# Building a minibinder around a valine on a Spo0A homolog

A valine sits at the heart of this site, offering a hydrophobic foothold on a helix that also carries charged side chains. It belongs to our target, a stage 0 sporulation protein A (Spo0A) homolog from Lachnospiraceae.

Target sequence: MKRILILEDNVKTLTSLEKMIREISPEIITFPVQTYEEACVCAVKQQIDIFILDIILNTKQPGDTSGLAFAREMRNYKKYQLTPMIFITVLADPELYAYRELHSFGYLEKPFSMEEARKLVIKALENTVPVEKEKTIWLRKDGILFAVPLHKVICVETRNHILSIYLQDELLEIPYITIKEFMSEADGFGFFQCSRSTLVNKNYIKSVDMINRYISFRGTDKIVEVGLVYRKKFVREMKNG

Starting minibinder, 69 residues: NIKEVEEVLEEIKTMKSKDEKLLKQLKELFEEKIKDYKKYGEDDEEAKEQIKMAMNIARKFLKKLRKSQ

Predicted complex (target, then binder):
């Protein structure tokens, strides 16, 4: 059962988003909140699977970024380090900033249609890892089977028939498995191919330097390059999650 | 540290603010987390993480509420 927190001070917007989400699936539980404090209490009490956050709460207070402050706070906790965040914004420049620092899944620029919101929420739902449907793959090395939970994998790189799997505190090198074989198991779990030899987990991306084509990650010092052929496809994926 | 959690709960109980609904929610949240921690003990890593998050959030709110007085 998926839980979606919606942080927005406009009640009409909250109600419309709740109705749209219920149309996607009546089994989804929504948590509509209007303030930073209410959102924090809800996030502690519940395990939220997707955040939909208006960056600017209280439009009567110039410079109010309480929604952005909430997003930053949630990223300080292991519970929400990888949780998809969809930002609602009125400014394109804050959106780019939010993407780079908070590893947003996507954004909705006001005014937005419910069709735009629906597509992004559906895509975010496809990138959540349900507790009952978590996938662990079993990889063989030297006669030993290693359990590799896909949600803990940061990125995957291949060289000379060795698949390097980067986890937060660990590197596994598995011979004789290809990126193609790994991807066939990992489809639908947030992996995206950024070059011929590299898959990245979108949930771990810390920053993207599109000039030099480098990706950095939370949980490791590893940096990977975006292949020239993959650049356009990668940019499209990062804009929408 | 259960002692620190109980100190924060006592501060929540004695705090006076215009936002009585938020204070009630914080009090109920903390009483629930303390009960869970005592029941499952220090061996439950999820319970420890939950109470740590609740502590950090409550401290920020209490600081804010003091400023608004």
């Amino acid at each position: 059962m998926k839980r979606i927190l919606i942080l927005e001070d406009n009640v009409k917007t909250l109600t419309s988003l709740e109705k749209m989400i219920r149309e996607i699936s009546p089994e989804i539980i929504t948590f509509p909140v209007q303030t930073y404090e209410e959102a924090c209490v809800c996030a502690v009490k519940q395990q939220i699977d997707i955040f939909i956050l208006d960056i600017i709460l209280n439009t009567k207070q110039p410079g109010d970024t309480s929604g952005l402050a909430f997003a930053r706070e949630m990223r300080n906790y292991k519970k929400y380090q990888l949780t998809p965040m969809i930002f609602i914004t009125v400014l394109a420049d804050p959106e780019l900033y939010a993407y780079r620092e908070l590893h947003s899944f996507g954004y909705l620029e006001k005014p937005f249609s419910m069709e735009e919101a629906r597509k992004l929420v559906i895509k975010a739902l496809e990138n959540t890892v349900p507790v009952e449907k978590e996938k662990t793959i079993w990889l063989r090395k030297d006669g030993i089977l290693f359990a590799v939970p896909l949600h803990k994998v940061i990125c995957v790189e291949t060289r000379n028939h060795i698949l390097s799997i980067y986890l937060q505190d660990e590197l596994l090198e598995i011979p004789y498995i290809t990126i193609k074989e790994f991807m066939s198991e990992a489809d639908g779990f947030g992996f995206f191919q950024c070059s011929r030899s590299t898959l990245v987990n979108k949930n771990y991306i810390k920053s993207v330097d599109m000039i030099n084509r480098y990706i950095s990650f939370r949980g490791t010092d590893k940096i990977v390059e975006v292949g020239l052929v993959y650049r356009k496809k990668f940019v499209r994926e990062m804009k929408n999650g | 540290n259960i002692k620190e959690v109980e100190e924060v709960l006592e501060e929540i109980k004695t705090m006076k603010s215009k936002d009585e609904k938020l204070l009630k929610q914080l009090k109920e949240l903390f009483e629930e987390k303390i009960k869970d921690y005592k029941k499952y003990g220090e061996d439950d890593e999820e319970a420890k993480e939950q109470i740590k998050m609740a502590m950090n959030i409550a401290r920020k709110f209490l600081k804010k509420l003091r400023k608004s007085q």

That valine is Val44. Binder Leu29 reaches it from helix 2, while Met53 and Ile57 reach it from helix 3. Nearby, binder Lys60 and Lys64 form salt bridges with target Glu73 and Glu37, respectively.

All structures and outcomes here come from computation, with nothing measured by experiment. Each candidate makes changes to the binder and is compared with the reference, the best design so far.

## The charged edges of the site

The first candidate combines Leu22Tyr in helix 2 with Gln50Glu in helix 3, and it ranks better. The tyrosine keeps leucine's contact with target Glu37 and extends to Val41. The glutamate turns a hydrogen bond with target Lys79 into a salt bridge. The binder also shifts, bringing its Glu49 against target Tyr77 and Lys78. Either change could be responsible, and both enter the reference.

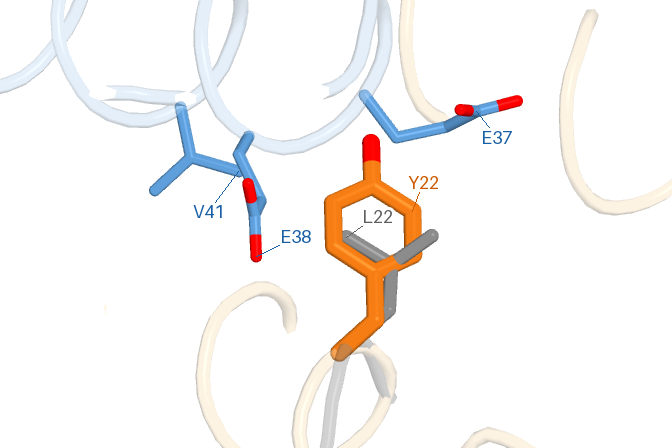
Leu22Tyr beside target Glu37, Glu38 and Val41, with the old side chain gray, the new one orange and target residues blue. Only one of the repeated predictions is pictured each time, with dashes for its possible hydrogen bonds; the text follows the consensus of the predictions, so the two can differ.

Tyr22Glu, Gln25Met and Lys64Tyr together bring a large predicted loss. Binder Met25 finds target Glu38, but position 22 loses its hold and position 64 gives up its salt bridge to target Glu37. Adding a negative charge and removing a positive one plausibly suits this acidic edge poorly.

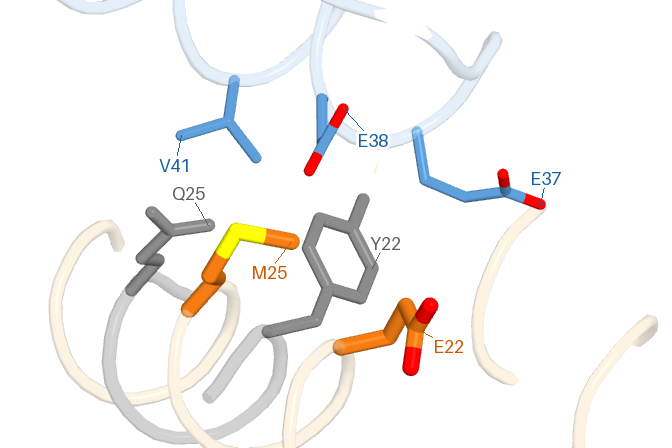
Tyr22Glu and Gln25Met near target Glu37, Glu38 and Val41.

## Helix 3 and the tyrosine-lined patch

With Glu49Pro and Asn56Phe, the design ranks far worse. In the reference, binder Glu49 hydrogen-bonds to the target backbone at Lys78 and Lys79, and binder Asn56 to target Tyr77. The candidate cannot be placed reliably, so its contacts are unknown. Neither new side chain can make those bonds, and proline may also disturb helix 3.

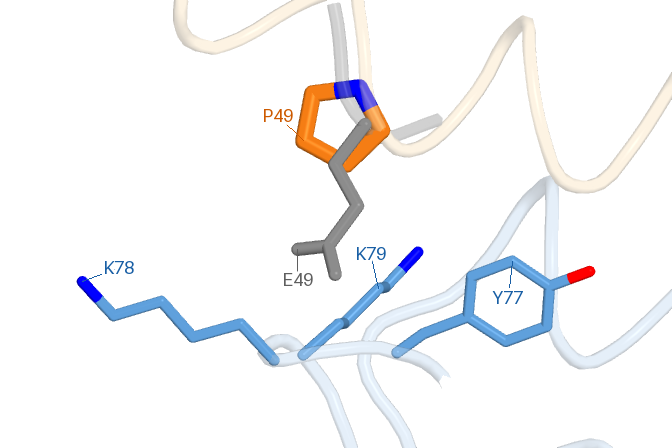
Glu49Pro with target Tyr77, Lys78 and Lys79.

Pairing Lys52Glu with Met53Phe sharply reduces predicted binding. Binder position 52 has only a glancing contact with target Tyr77 to lose. Met53, however, nestles among target Val44, Met74, Tyr77, Lys79 and Tyr80. In a shifted pose, its replacement gains target Glu73 but leaves Lys79 and Tyr80, and binder Glu49 and Asn56 lose hydrogen bonds. A rigid ring may fit here less easily than flexible methionine.

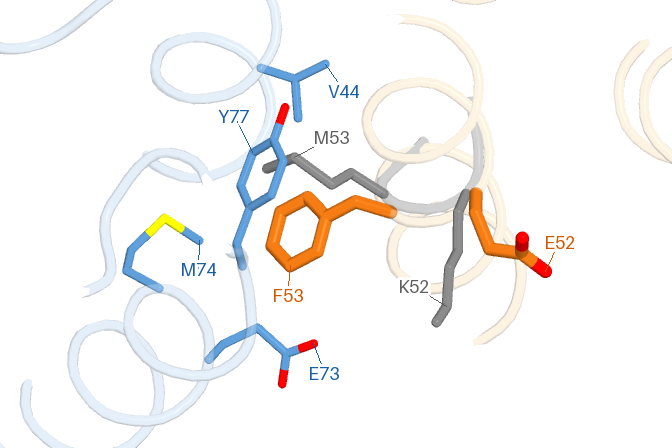
Met53Phe and Lys52Glu near target Val44, Glu73, Met74 and Tyr77, with the old binder laid onto the new pose.

The combination of Tyr22Leu, Glu49Gln and Met53Phe ranks worse. This time the ring keeps all of methionine's partners and adds target Ala43. However, binder Gln49 lacks the glutamate's bonds to the target backbone, and Leu22 falls short of target Val41. The cost could lie with any of these changes.

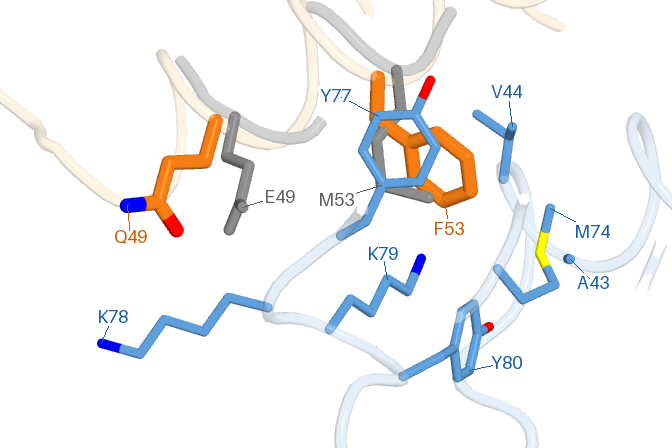
Met53Phe and Glu49Gln with target residues including Val44, Tyr77 and Lys78, the old binder overlaid on the new pose.

## Around target Val44 and out to a basic helix

Leu29Met, Lys39Phe and Lys60Met produce a predicted gain. In binder helix 2, the longer Met29 adds target Val41 to the existing contacts with Val44 and Lys45. Binder Phe39 replaces a lysine with no steady partner, lying against target Lys232 and Val235 and hydrogen-bonding to Lys232 through its backbone. In helix 3, Met60 trades the salt bridge with target Glu73 for contact with the ring of target Tyr36.

The pose moves, and binder Tyr22 and Glu49 lose some contacts. Broader hydrophobic contact may outweigh that, though no single change can take the credit. All three are carried forward.

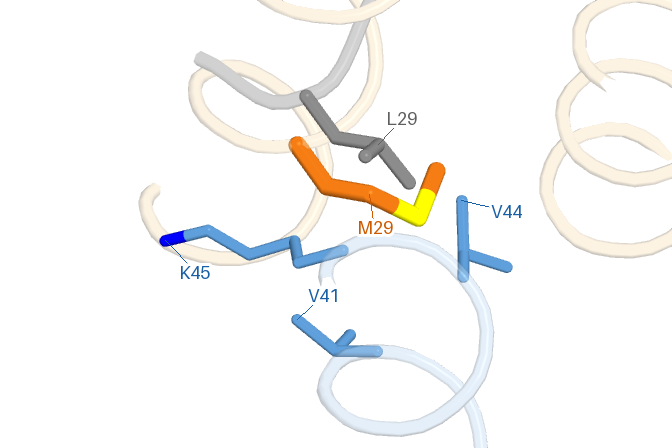
Leu29Met against target Val41, Val44 and Lys45, with the old binder laid onto the new pose.

Next come Met29Ile, Ala47Val and Lys64Tyr, which rank far worse. The shorter, branched isoleucine misses target Val41, while valine, like alanine before it, only grazes target Arg236. Tyrosine rests against target Glu37 but cannot replace lysine's charge. Lost reach and the lost salt bridge are both plausible causes.

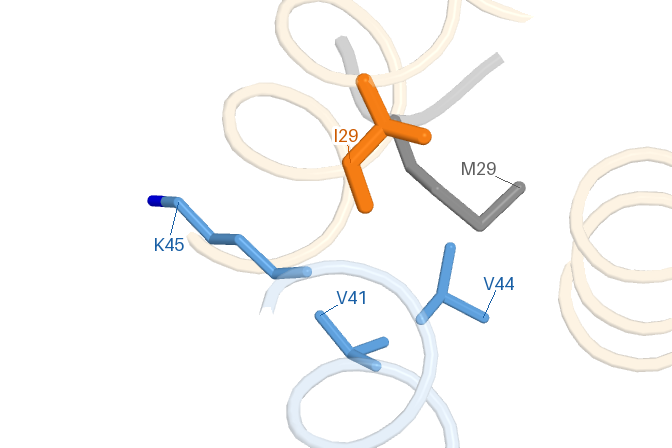
Met29Ile beside target Val41, Val44 and Lys45.

Predicted binding is reduced by Asp44His with Met53Phe. Asp44, in a binder loop, forms a salt bridge with target Arg236, whereas histidine finds no lasting partner. Binder Phe53 retains methionine's contacts and adds target Lys79. The grip on the target's basic helix loosens elsewhere too, as binder Asp36 loses target Lys239 and binder Phe39 loses target Val235.

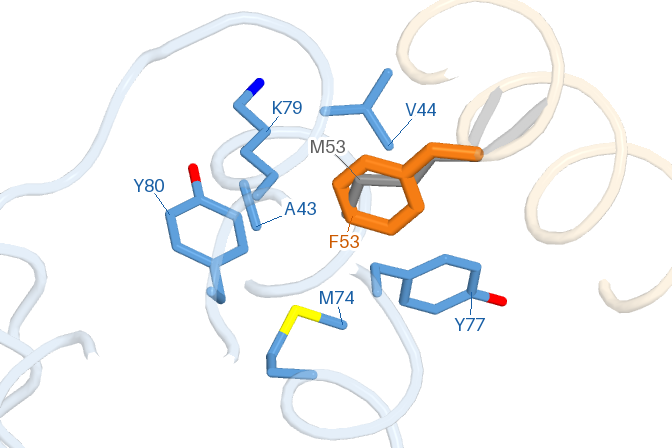
Met53Phe among target Ala43, Val44, Met74, Tyr77, Lys79 and Tyr80, with the old binder superimposed on the new pose.

A candidate carrying Asp44His, Glu46Tyr and Met53Phe also ranks below the reference. Both acidic partners of target Arg236 are now gone, with binder His44 lying against target Asn203 and binder Tyr46 against target Lys133. These contacts may be poor substitutes for charge pairing, although the phenylalanine again clouds the comparison.

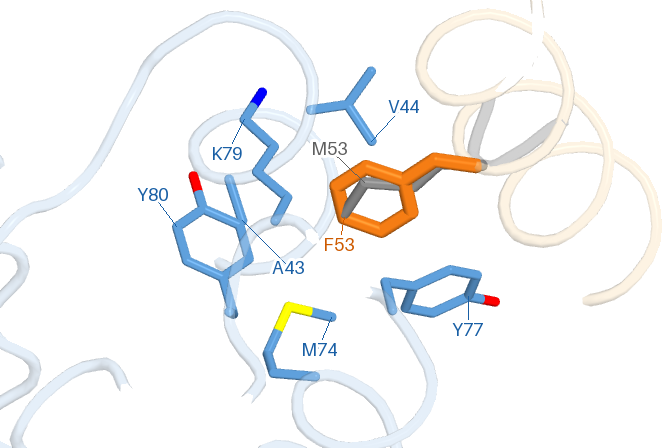
Met53Phe with target residues including Val44, Met74 and Tyr80, the old binder laid onto the new pose.

## Along helix 3 and in a loop off the interface

Glu50Asp and Met60Gln leave predicted binding essentially unchanged. The shorter aspartate loses the salt bridge to target Lys79. Glutamine exchanges methionine's packing against target Tyr36 for hydrogen bonds to that residue and target Glu73. The effects may cancel, or both may be small, and neither change is kept.

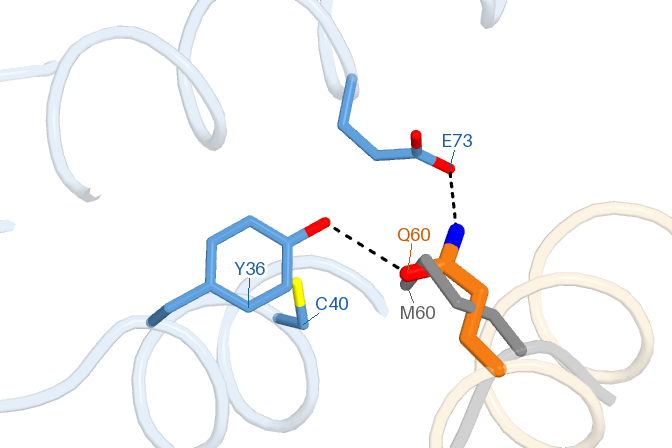
Met60Gln near target Tyr36, Cys40 and Glu73.

Phe39Leu, Glu49Asp and Met53His give a large predicted loss. No dependable pose emerges to explain it. In the reference, binder Phe39 meets the basic helix, Glu49 now only brushes target Lys78, and Met53 fills the patch beside target Val44. Putting polar histidine in that largely hydrophobic spot is a reasonable suspect.

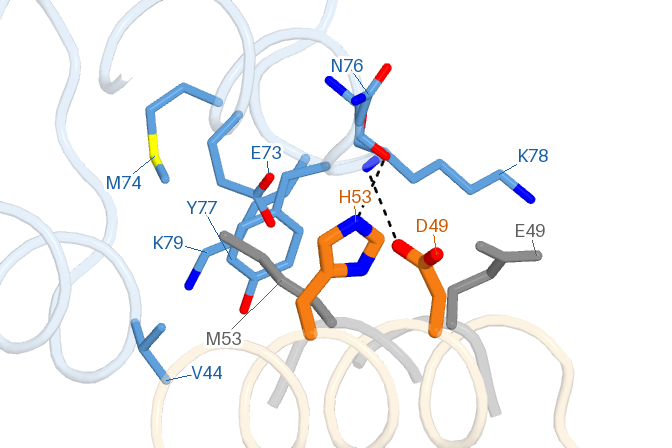
Met53His and Glu49Asp with target residues including Val44, Met74, Tyr77 and Lys78.

On its own, Asp19Asn ranks about level with the reference. This binder loop position has no steady contact with the target in either form, which probably explains why its charge matters little. Asp19 stays.

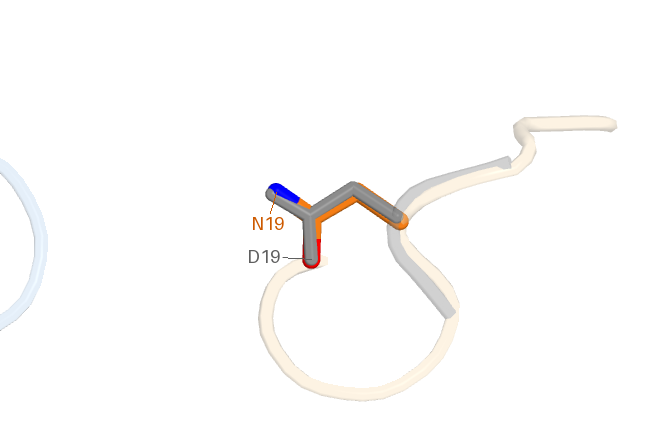
Asp19Asn, with no target residue close enough to be drawn.

Another single change, Phe61Leu, improves predicted binding. From helix 3, phenylalanine touches target Tyr36, Glu37 and Cys40, while leucine keeps only Glu37. The contacts alone do not explain the gain, though a smaller hydrophobic side chain might sit more comfortably against the target helix. Leu61 joins the reference.

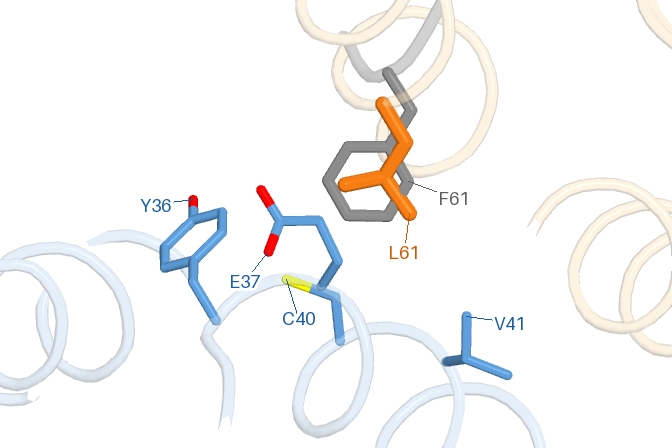
Phe61Leu beside target Tyr36, Glu37, Cys40 and Val41.

## Both ends of helix 2

Tyr22Leu, Gln25Ser and Asp36Glu together rank better and become the new reference. Each position keeps its role: 22 rests on target Glu37, 25 skims target Val41, and 36 forms a salt bridge with target Lys239. Binder Lys64 adds packing to its existing salt bridge with target Glu37. With so little altered, the source of the gain is unclear.

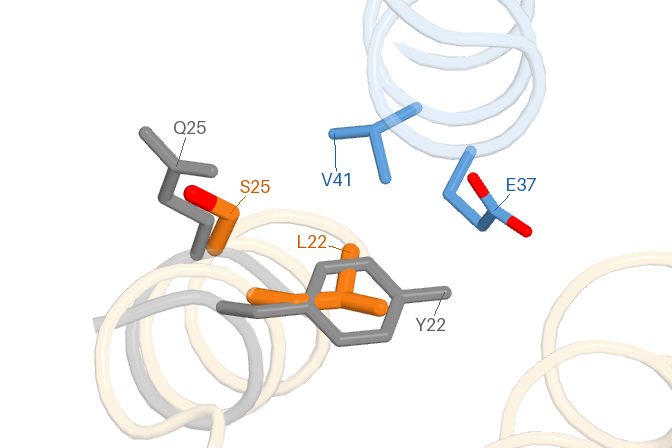
Tyr22Leu and Gln25Ser near target Glu37 and Val41.

Ser25Tyr with Lys64Arg makes no appreciable difference to predicted binding. The tyrosine spreads across target Glu38, Val41, Cys42 and Lys45. The arginine preserves the salt bridge to target Glu37 while reaching target Tyr36 and the backbone of target Asp64. Binder Met53, meanwhile, loses touch with target Ala43. The added contacts bring no net benefit, so the reference stands.

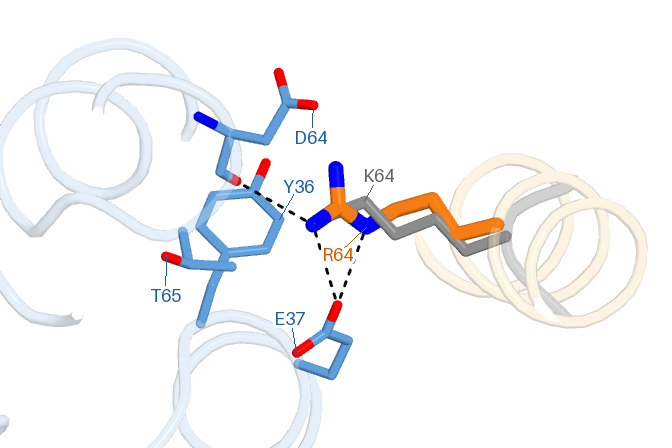
Lys64Arg with target Tyr36, Glu37, Asp64 and Thr65.

After Phe39Arg alone, predicted binding is about the same. Phenylalanine lies against target Val235, whereas arginine makes no steady contact. This suggests the ring contributes little at this stage, despite arriving as part of an earlier gain. The change is not adopted.

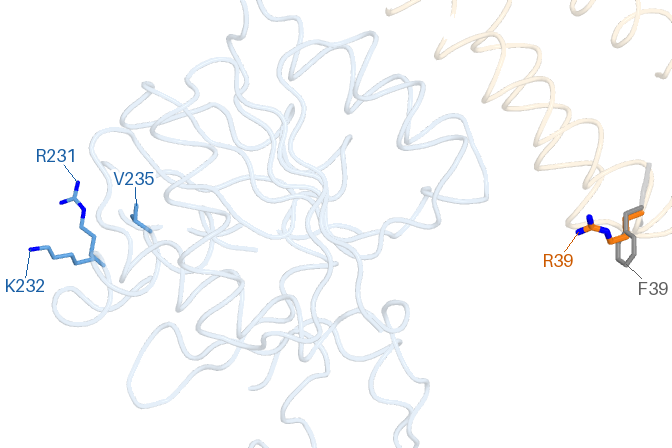
Phe39Arg near target Arg231, Lys232 and Val235.

## The whole interface

The best design overall is the reference established by Tyr22Leu, Gln25Ser and Asp36Glu. It ranks far better than the start, and its interface is predicted with confidence. It carries Gln25Ser, Leu29Met, Asp36Glu, Lys39Phe, Gln50Glu, Lys60Met and Phe61Leu, with position 22 back at leucine.

Final sequence: NIKEVEEVLEEIKTMKSKDEKLLKSLKEMFEEKIKEYKFYGEDDEEAKEEIKMAMNIARMLLKKLRKSQ

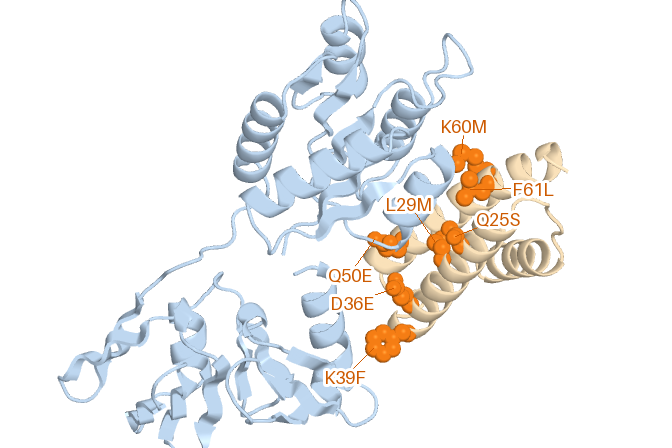
The final complex, with the target pale blue, the binder pale orange and side chains that differ from the start as orange spheres.

The predictions favor a flexible hydrophobic center. Binder Met29 spans target Val41, Val44 and Lys45, while binder Met53 and Ile57 cover the surface from target Val44 to Tyr77. Every candidate with phenylalanine or histidine at 53 ranks worse, though always alongside other changes. At binder position 61, leucine is preferred to phenylalanine, the only gain traced to a single change.

Around that center, the favored designs complement the target's charges. They place acids at binder positions 36, 44 and 46 toward target Lys239 and Arg236, and at 50 near target Lys79. Lysine or arginine at binder position 64 answers target Glu37. There appears to be more freedom at binder position 25, at 39 (phenylalanine or arginine), at 60 (methionine or glutamine) and at 22 (leucine or tyrosine).

On the evidence of combined changes, the predictions argue against a binder with glutamate at 22, isoleucine at 29, proline at 49, a ring at 53 or tyrosine at 64, and against removing the acids that face target Arg236.